The target was a phospholipase from Actinomycetota, possibly a single domain of the enzyme.

Target sequence: MTPNHHHSTVARPEHVMLDLGPGVGALVLHTGADLHGVEIEISPAGSDAERSHKQVHERPVAGRPLYGAVFDRLPAGEYTLWLDDRPLRRKVAVAGAAVTDISIKEAQQ

Starting nanobody, numbered sequentially along the chain: QVQLVESGGALVQPGGSLRLSCAASGFTISTATLRWYRQAPGKEREWVAGMNVGKGSISYEDSVKGRFTISRDDARNTVYLQMNSLKPEDTAVYYCNVYLGRDYWGQGTQVTVSS

Modelled complex:
């Protein structure tokens, strides 16, 4: 248990039952505190209108707050991440049975 | 109820200009994120431009940047897409979209760029 859990509304990765399978993965976008509460969107490559939406939540890790948006149960494939209604990064690969971690710094490159 | 009605689509020659309108009802556009998409035959809808009113930001897909301009008229509750220097690859049905806990779409307006 982390000492600062009392304000988190997002299940932590280690406490979330992720339904991963051979063709189903998840993606975590890591951010700074400046994006706390900001809505991030994801869509399958080639399908810009099929958006899923998740807010950036605070999660305590080793006694310090980290921030991220979690997209689970993603069919394996490539995705576009959206921030402020513009592409943050296209062609983000999500592998089945795995969690893909990407930082906002890496996504912006 | 939430409605979006696109208009202004037409046949135009390459290099021409066209202004699309998206009349909104059932919500106030000044508090929403408004988007334009387009769908060419045999393709999925692709994002073209967006206006995030809460953040004060406007963004465009790379292929239309510098040629298309999104704007709004709050008094008419209407969003516009000014399209300049039109090319044949801009031929598509253009859709207005808003996200208010779910996506709402208009019926679309046809733009055809052809000699």
């Amino acid at each position: 248990m982390t000492p600062n859990h009392h304000h988190s509304t997002v299940a932590r990765p280690e406490h979330v039952m992720l339904d991963l399978g051979p063709g189903v993965g998840a993606l975590v976008l890591h951010t700074g505190a400046d994006l706390h509460g900001v809505e991030i969107e994801i869509s399958p490559a080639g399908s810009d209108a099929e958006r899923s939406h998740k807010q950036v939540h605070e999660r305590p890790v080793a006694g310090r707050p980290l921030y991220g948006a979690v997209f689970d149960r993603l069919p394996a494939g490539e995705y576009t991440l959206w921030l402020d209604d513009r592409p943050l990064r296209r062609k983000v690969a999500v592998a089945g049975a795995a969690v893909t971690d990407i930082s906002i710094k890496e996504a912006q490159q | 109820q939430v409605q979006l009605v696109e208009s202004g689509g037409a046949l135009v020659q390459p290099g021409g200009s066209l202004r699309l309108s998206c009349a909104a009802s059932g919500f106030t556009i000044s508090t929403a994120t408004l988007r334009w998409y387009r769908q060419a035959p045999g393709k999925e809808r692709e994002w073209v431009a967006g206006m995030n009113v809460g953040k004060g930001s406007i963004s465009y897909e790379d292929s239309v940047k510098g040629r298309f301009t999104i704007s709004r008229d709050d008094a008419r509750n209407t969003v516009y897409l000014q399209m300049n220097s039109l090319k044949p690859e801009d031929t598509a049905v253009y859709y207005c979209n808003v996200y208010l806990g779910r996506d709402y779409w208009g019926q679309g307006t046809q733009v055809t760029v052809s000699s």

All structures and outcomes described here were computed predictions, and binding was never measured.

## Round 1: positions 51 and 57

Met51→Lys + Ser57→His greatly reduced predicted binding relative to the starting design. Both CDR2 residues had been at the margin of the interface, Met51 grazing the target's Asp85 and Ser57 its Asp84. The variant could not be placed reliably on the target, leaving the cause unclear, and both swaps were dropped.

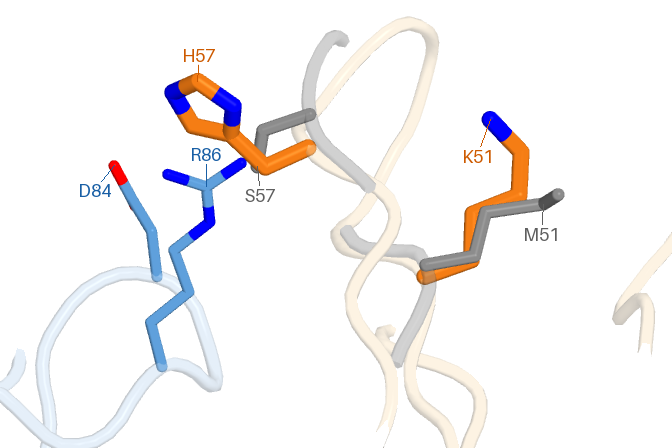
Ser57→His and Met51→Lys near target Asp84 and Arg86, with old side chains in gray, new ones in orange and target residues in blue. The close-ups each come from a single predicted structure, whose polar contacts are dashed; a bond that most other predictions lack is treated as absent in the text.

## Round 2: positions 59 and 99

With Ser59→Asp + Tyr99→Phe, predicted affinity was far lower. Ser59 in CDR2 had hydrogen-bonded to the backbone of target Asp85, while Tyr99 in CDR3 rested against target His53. No dependable binding geometry emerged. A carboxylate beside the target's aspartates may have been repelled, although the loss of the tyrosine hydroxyl could also have mattered.

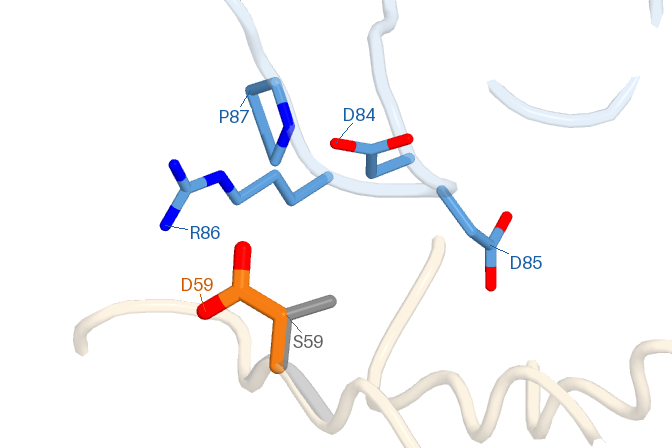
Ser59→Asp overlaid on the starting pose, with target Asp84, Asp85, Arg86 and Pro87.

## Round 3: positions 35 and 99

Arg35→Lys + Tyr99→His was predicted to destabilize the complex severely. Arg35 in CDR1 had formed salt bridges with target Glu41 and Asp85, despite lying near the target's like-charged Arg51. Lysine preserved the charge and histidine offered another ring for target His53, yet the variant's placement was uncertain and neither swap could be singled out.

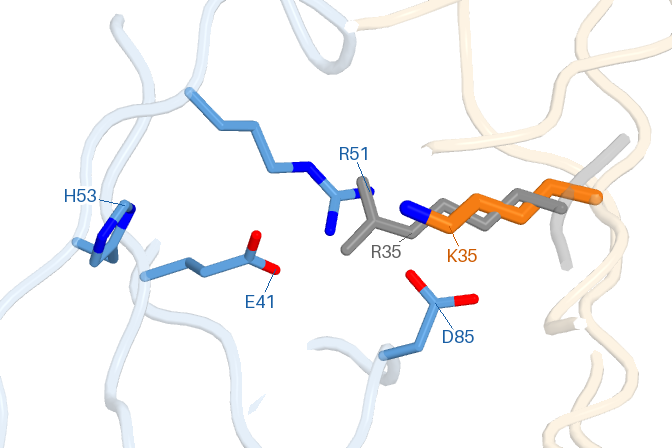
Arg35→Lys with target Glu41, Arg51, His53 and Asp85.

## Round 4: positions 52 and 103

The pair Asn52→Tyr + Asp103→Phe ranked lower than the starting design. Asn52 in CDR2 had only brushed target Asp84, and Asp103 in CDR3 had no consistent partner. With aromatic rings at both positions, the binding arrangement was unresolved, and the sparse original contacts did not explain the decline.

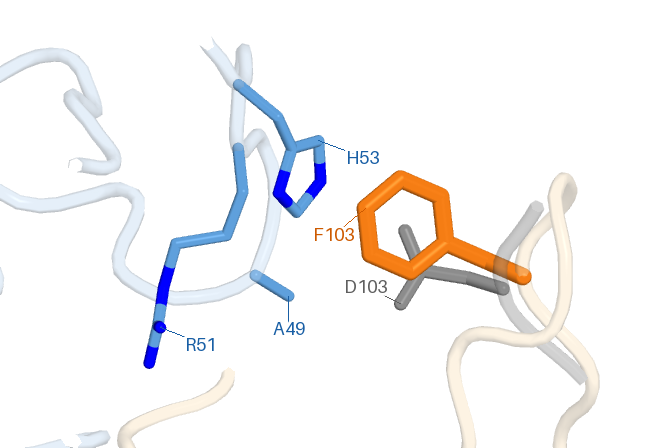
Asp103→Phe superimposed on the starting pose, beside target Ala49, Arg51 and His53.

## Round 5: positions 34 and 50

Predicted binding fell sharply with Leu34→Arg + Gly50→His. Leu34 in CDR1 and Gly50 in CDR2 had each made slight contact with target Asp85, and the variant had no trustworthy placement. Position 34 usually faces a nanobody's core, where a charge is costly, and a ring replacing glycine may have caused crowding. Both explanations remained conjectures.

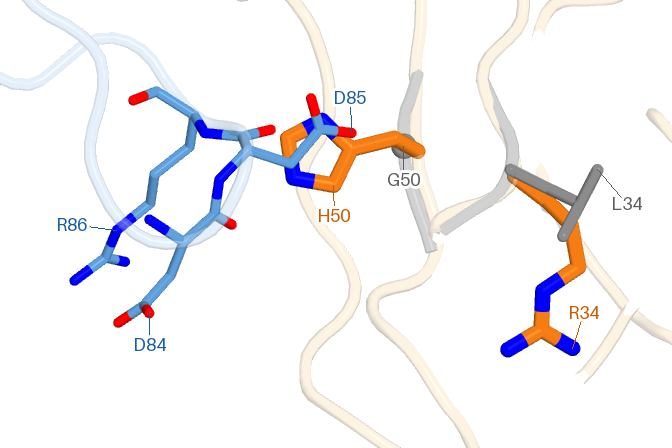
Gly50→His and Leu34→Arg laid over the starting pose, with target Asp84, Asp85 and Arg86.

## Round 6: positions 99 and 103

Tyr99→Phe + Asp103→Arg was predicted to diminish binding markedly. These CDR3 swaps removed the hydroxyl from the ring lying against target His53 and reversed the charge of a residue with no stable contact. The complex could not be modelled with confidence, so their effects were inseparable. The starting design remained the current lead.

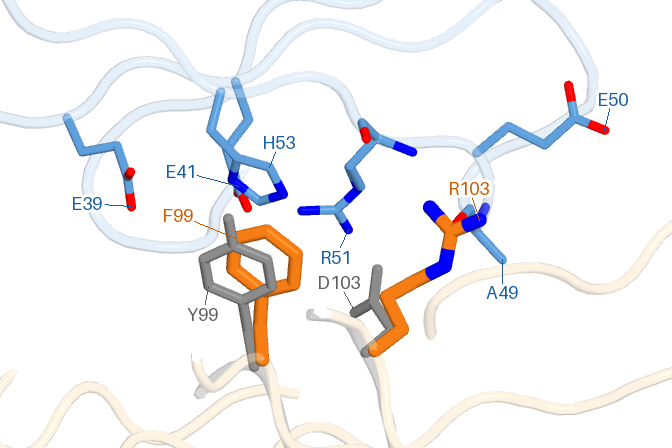
Asp103→Arg and Tyr99→Phe overlaid on the starting pose, with target Glu39, Glu41, Ala49, Glu50, Arg51 and His53.

## Round 7: positions 33 and 55

Predicted affinity was higher with Thr33→Lys + Lys55→Arg. In CDR1, Thr33 had leaned on target Asp85, whereas Lys33 reached a salt bridge with target Glu39. In CDR2, Lys55 had simply rested against target Asp84; Arg55 formed a salt bridge with it and also contacted target Val38. The binder's framework Trp47 gained contact with Asp85.

Long, positively charged side chains plausibly suited this acidic surface, although the gain could not be divided between the swaps. Both were carried into the current lead.

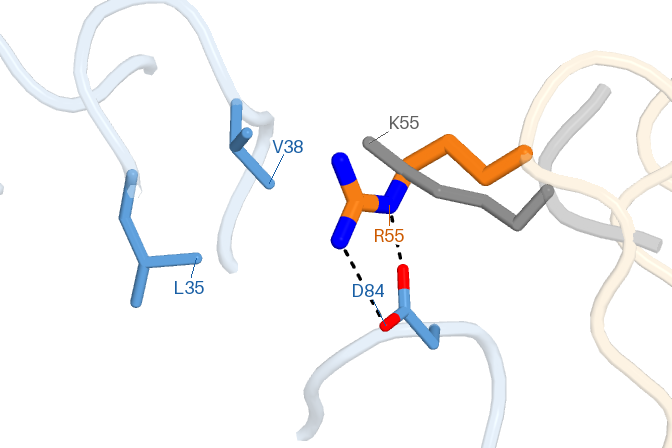
Lys55→Arg with target Leu35, Val38 and Asp84.

## Round 8: positions 55 and 57

Arg55→Ile + Ser57→Asp ranked far below the current lead, in which Arg55 paired with target Asp84 and Ser57 hydrogen-bonded to that residue's backbone. The variant's position on the target was indeterminate. Removing a positive charge while adding a negative one probably made CDR2 a poorer match for the aspartate.

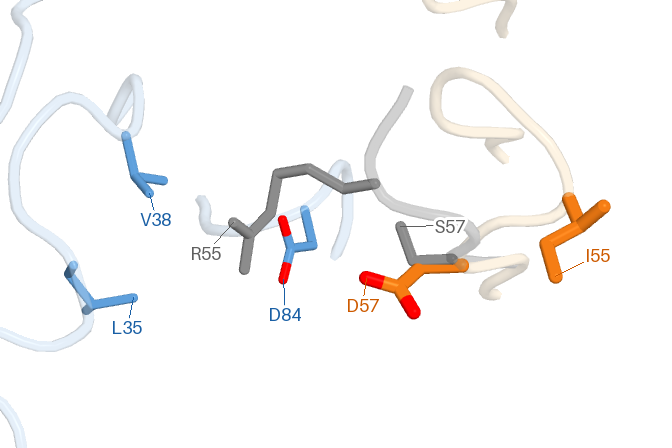
Arg55→Ile and Ser57→Asp superimposed on the current lead's pose, with target Leu35, Val38 and Asp84.

## Round 9: positions 50 and 55

A large loss of predicted binding followed Gly50→Tyr + Arg55→Tyr, and no credible arrangement was found. Tyrosine could not reproduce the salt bridge from Arg55 to target Asp84, and a bulky ring may not have fitted where Gly50 skimmed target Asp85. Either change could have been responsible.

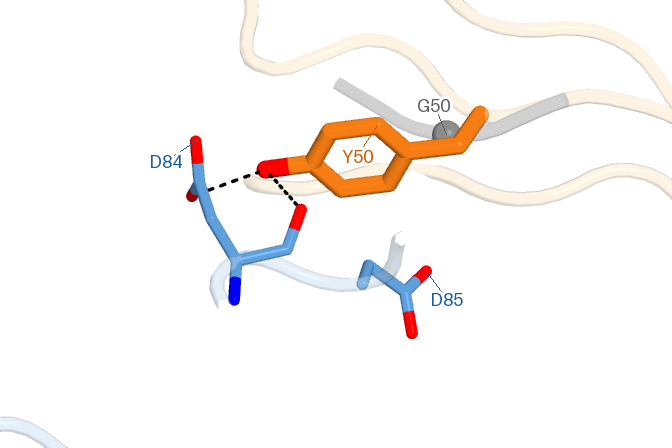
Gly50→Tyr beside target Asp84 and Asp85.

## Round 10: positions 29 and 59

Ile29→Val + Ser59→Asn was predicted to stabilize the complex. Position 29 in CDR1 had no lasting target contact before or after. Ser59 by now lay against target Arg86, and Asn59 kept that contact while adding a hydrogen bond to the backbone of target Asp84. The binder's Arg35 also settled against target Asp85.

The longer, neutral amide offered the more visible explanation, but an indirect contribution from Val29 could not be excluded. Both swaps entered the current lead.

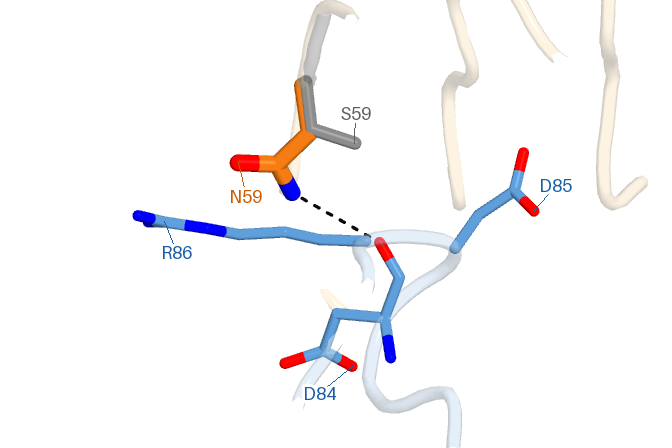
Ser59→Asn with target Asp84, Asp85 and Arg86.

## Round 11: position 99

Tyr99→Thr, made alone, lowered predicted affinity. The tyrosine had lain against target His53, whereas threonine made no sustained contact with the target. The short side chain apparently could not span the distance from CDR3 to the histidine, and Tyr99 was retained.

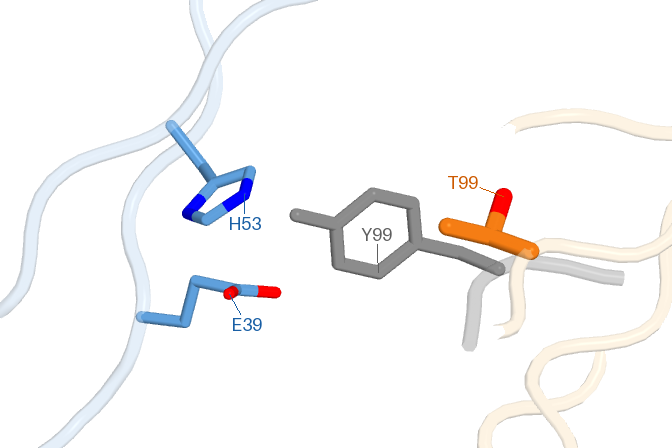
Tyr99→Thr near target Glu39 and His53.

## Round 12: position 55

Predicted binding was reduced by Arg55→Gln. Arginine had contacted target Val38 and formed a salt bridge with target Asp84; glutamine kept only a glancing contact with the aspartate. This isolated swap supported a role for Arg55, probably through its combination of reach and charge.

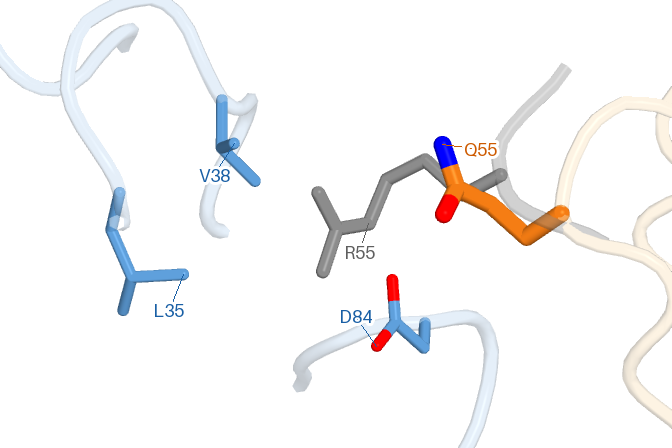
Arg55→Gln with target Leu35, Val38 and Asp84.

## Round 13: position 103

On its own, Asp103→Phe was predicted to destabilize the complex substantially. Asp103 had been in faint contact with target Ala49 and His53. Phe103 lay against target Arg51, and the binder's Tyr99 gained a hydrogen bond to His53. These added contacts did not account for the loss, and showed that a more extensive interface need not rank higher.

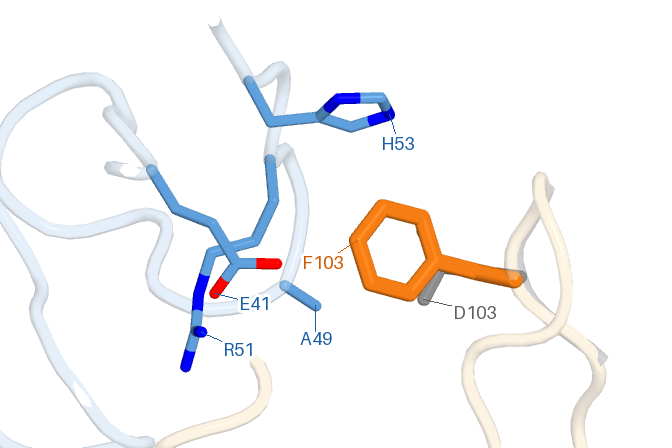
Asp103→Phe with target Glu41, Ala49, Arg51 and His53.

## Round 14: position 35

Arg35→Thr was predicted to boost binding. The arginine's salt bridges to target Glu41 and Asp85 were lost, as was its proximity to the positive charge of target Arg51. Thr35 nestled against Asp85 and hydrogen-bonded to it. The binder's Lys33, now paired with Glu41, also came to touch Asp85 and moved close to Arg51.

Since a like-charge encounter persisted, relief of repulsion was at most a partial explanation. A compact polar residue may have fitted Asp85 better while leaving room for Lys33. Thr35 became part of the current lead.

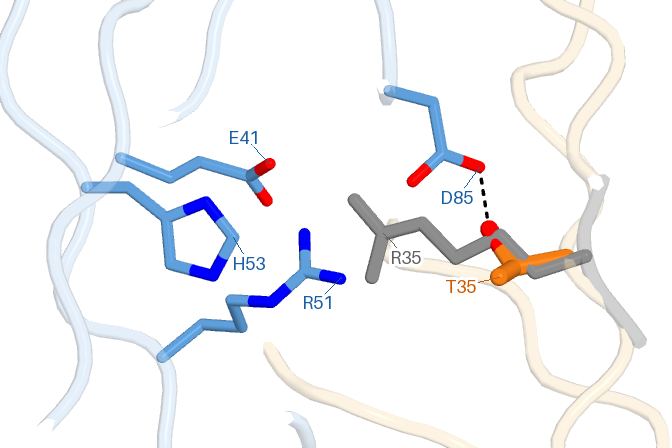
Arg35→Thr with target Glu41, Arg51, His53 and Asp85.

## Round 15: position 55

With Arg55→Asp, predicted affinity was much lower, and the binder could no longer be positioned with any certainty. A short acidic side chain had replaced the one that reached target Val38 and paired with target Asp84. Repulsion from Asp84 could explain why the decline was steeper than it had been with neutral glutamine.

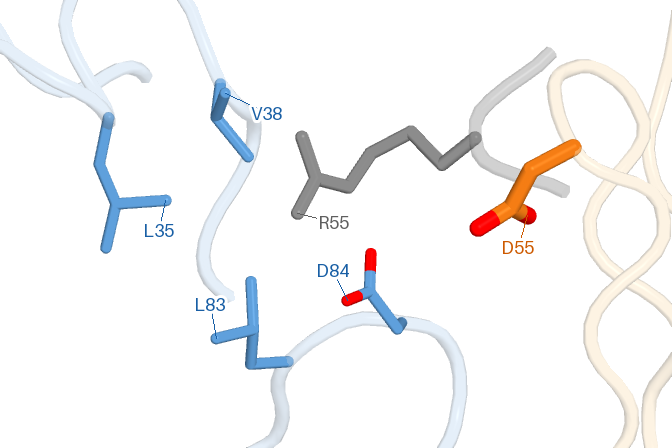
Arg55→Asp laid over the current lead's pose, with target Leu35, Val38, Leu83 and Asp84.

## Round 16: position 99

Tyr99→His ranked far lower than the current lead. Tyrosine now touched both Glu39 and His53 of the target, while histidine retained only His53. The larger ring seemed better able to span this site, although one lost contact hardly explained the size of the effect. The same swap may have contributed to the outcome of round 3.

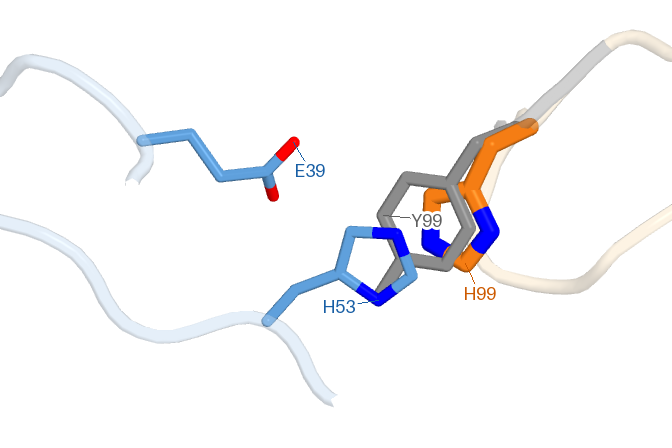
Tyr99→His beside target Glu39 and His53.

## Round 17: positions 33 and 55

Lys33→Val + Arg55→Lys was predicted to diminish binding greatly, and gave no reliable model of the complex. Valine could not maintain the salt bridge from Lys33 to target Glu41. Lys55 kept its charge but, in the starting design, had not formed arginine's salt bridge to target Asp84. Both ionic links may therefore have been compromised together.

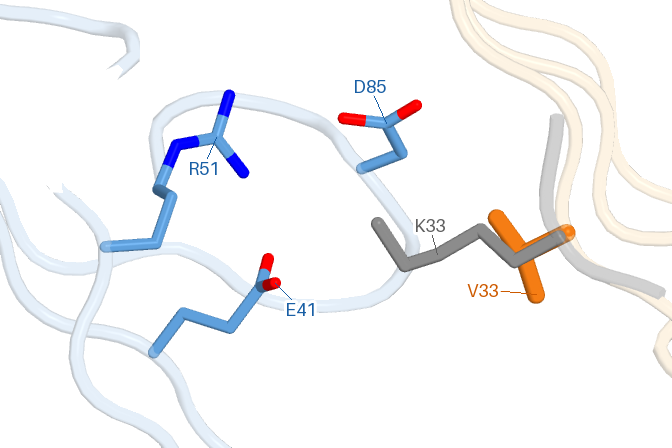
Lys33→Val overlaid on the current lead's pose, with target Glu41, Arg51 and Asp85.

## Round 18: positions 57 and 99

Predicted binding was heavily reduced by Ser57→Ile + Tyr99→Ile. Ser57 had sat against target Asp84, and Tyr99 against target Glu39 and His53. The variant's orientation was left in doubt. Branched hydrocarbon side chains probably suited these polar partners poorly, though neither swap was tested separately.

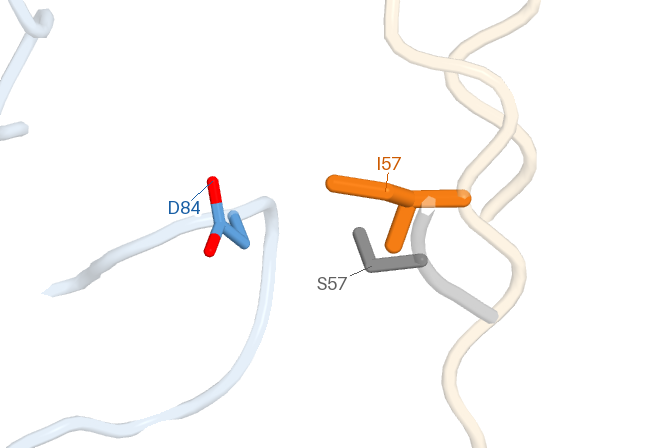
Ser57→Ile next to target Asp84.

## Round 19: positions 57 and 103

The combination Ser57→Arg + Asp103→Asn ranked well below the current lead, by a large margin. Arg57 kept serine's contact with target Asp84 and added a salt bridge. Asn103 hydrogen-bonded to the backbone of target Ala49, where Asp103 had merely grazed target His53. The binder's Lys33, however, lost contact with target Asp85. With two apparently favorable bonds gained, the contacts gave no clear reason for so large a decline, and neither swap was kept.

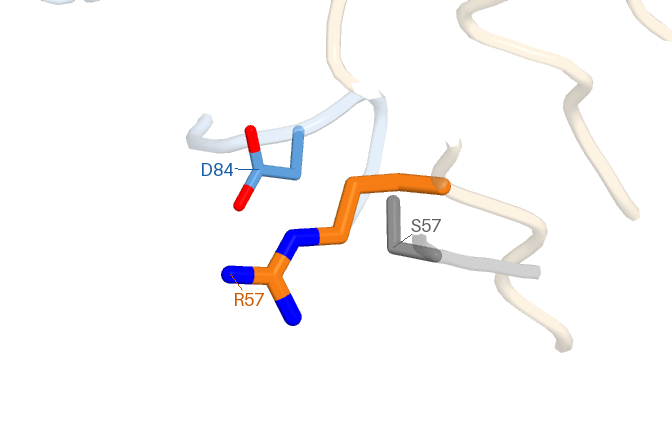
Ser57→Arg next to target Asp84.

## The resulting design

The best design was the one reached in round 14, carrying Ile29→Val + Thr33→Lys + Arg35→Thr + Lys55→Arg + Ser59→Asn. Its predicted affinity was far higher than that of the starting nanobody, and its interface was modelled with confidence.

Final sequence: QVQLVESGGALVQPGGSLRLSCAASGFTVSTAKLTWYRQAPGKEREWVAGMNVGRGSINYEDSVKGRFTISRDDARNTVYLQMNSLKPEDTAVYYCNVYLGRDYWGQGTQVTVSS

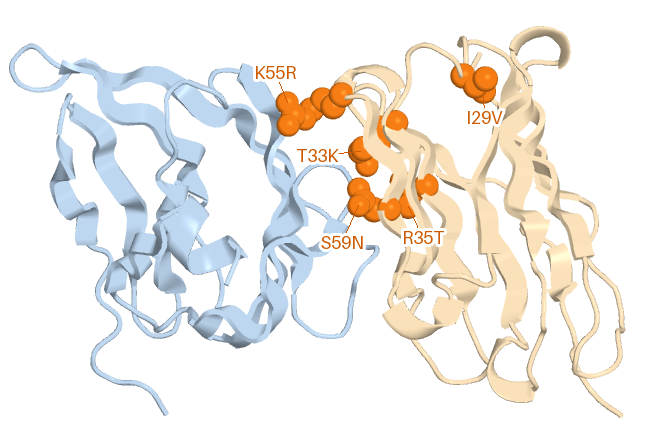
The whole final complex, with the target in pale blue, the binder in pale orange and the side chains that differ from the start as orange spheres.

## What the predictions favored

The predictions favored a binder that met the target's acidic residues with precisely placed positive charges and neutral hydrogen-bonding groups. Around the target's Asp84–Asp85 loop, this meant arginine at binder position 55, reaching Val38 and pairing with Asp84, and a compact threonine at 35, bonding to Asp85. Lysine at 33 paired with target Glu41, and asparagine at 59 bonded to the Asp84 backbone, although each had been introduced alongside another swap. At position 99, tyrosine spanned target Glu39 and His53 and outranked both single replacements.

The binder's framework supplied the rest of the interface. Trp47 lay against target Asp48, Trp82, Asp85, Arg86 and Pro87; Tyr37 contacted target Asp48 and Ala49 and hydrogen-bonded to Arg51; and Arg45 and Trp105 also met Ala49. These positions were never varied, so their tolerance of change remained unknown.

The clearest changes to avoid were glutamine or aspartate at 55, threonine or histidine at 99, and phenylalanine at 103. Evidence from paired swaps argued more tentatively against acidic residues at 57 and 59, bulk at 50 and 57, and other replacements of Asp103. Salt bridges alone were a poor guide, since predicted binding improved when those of Arg35 were given up and fell in the variant that added one through Arg57.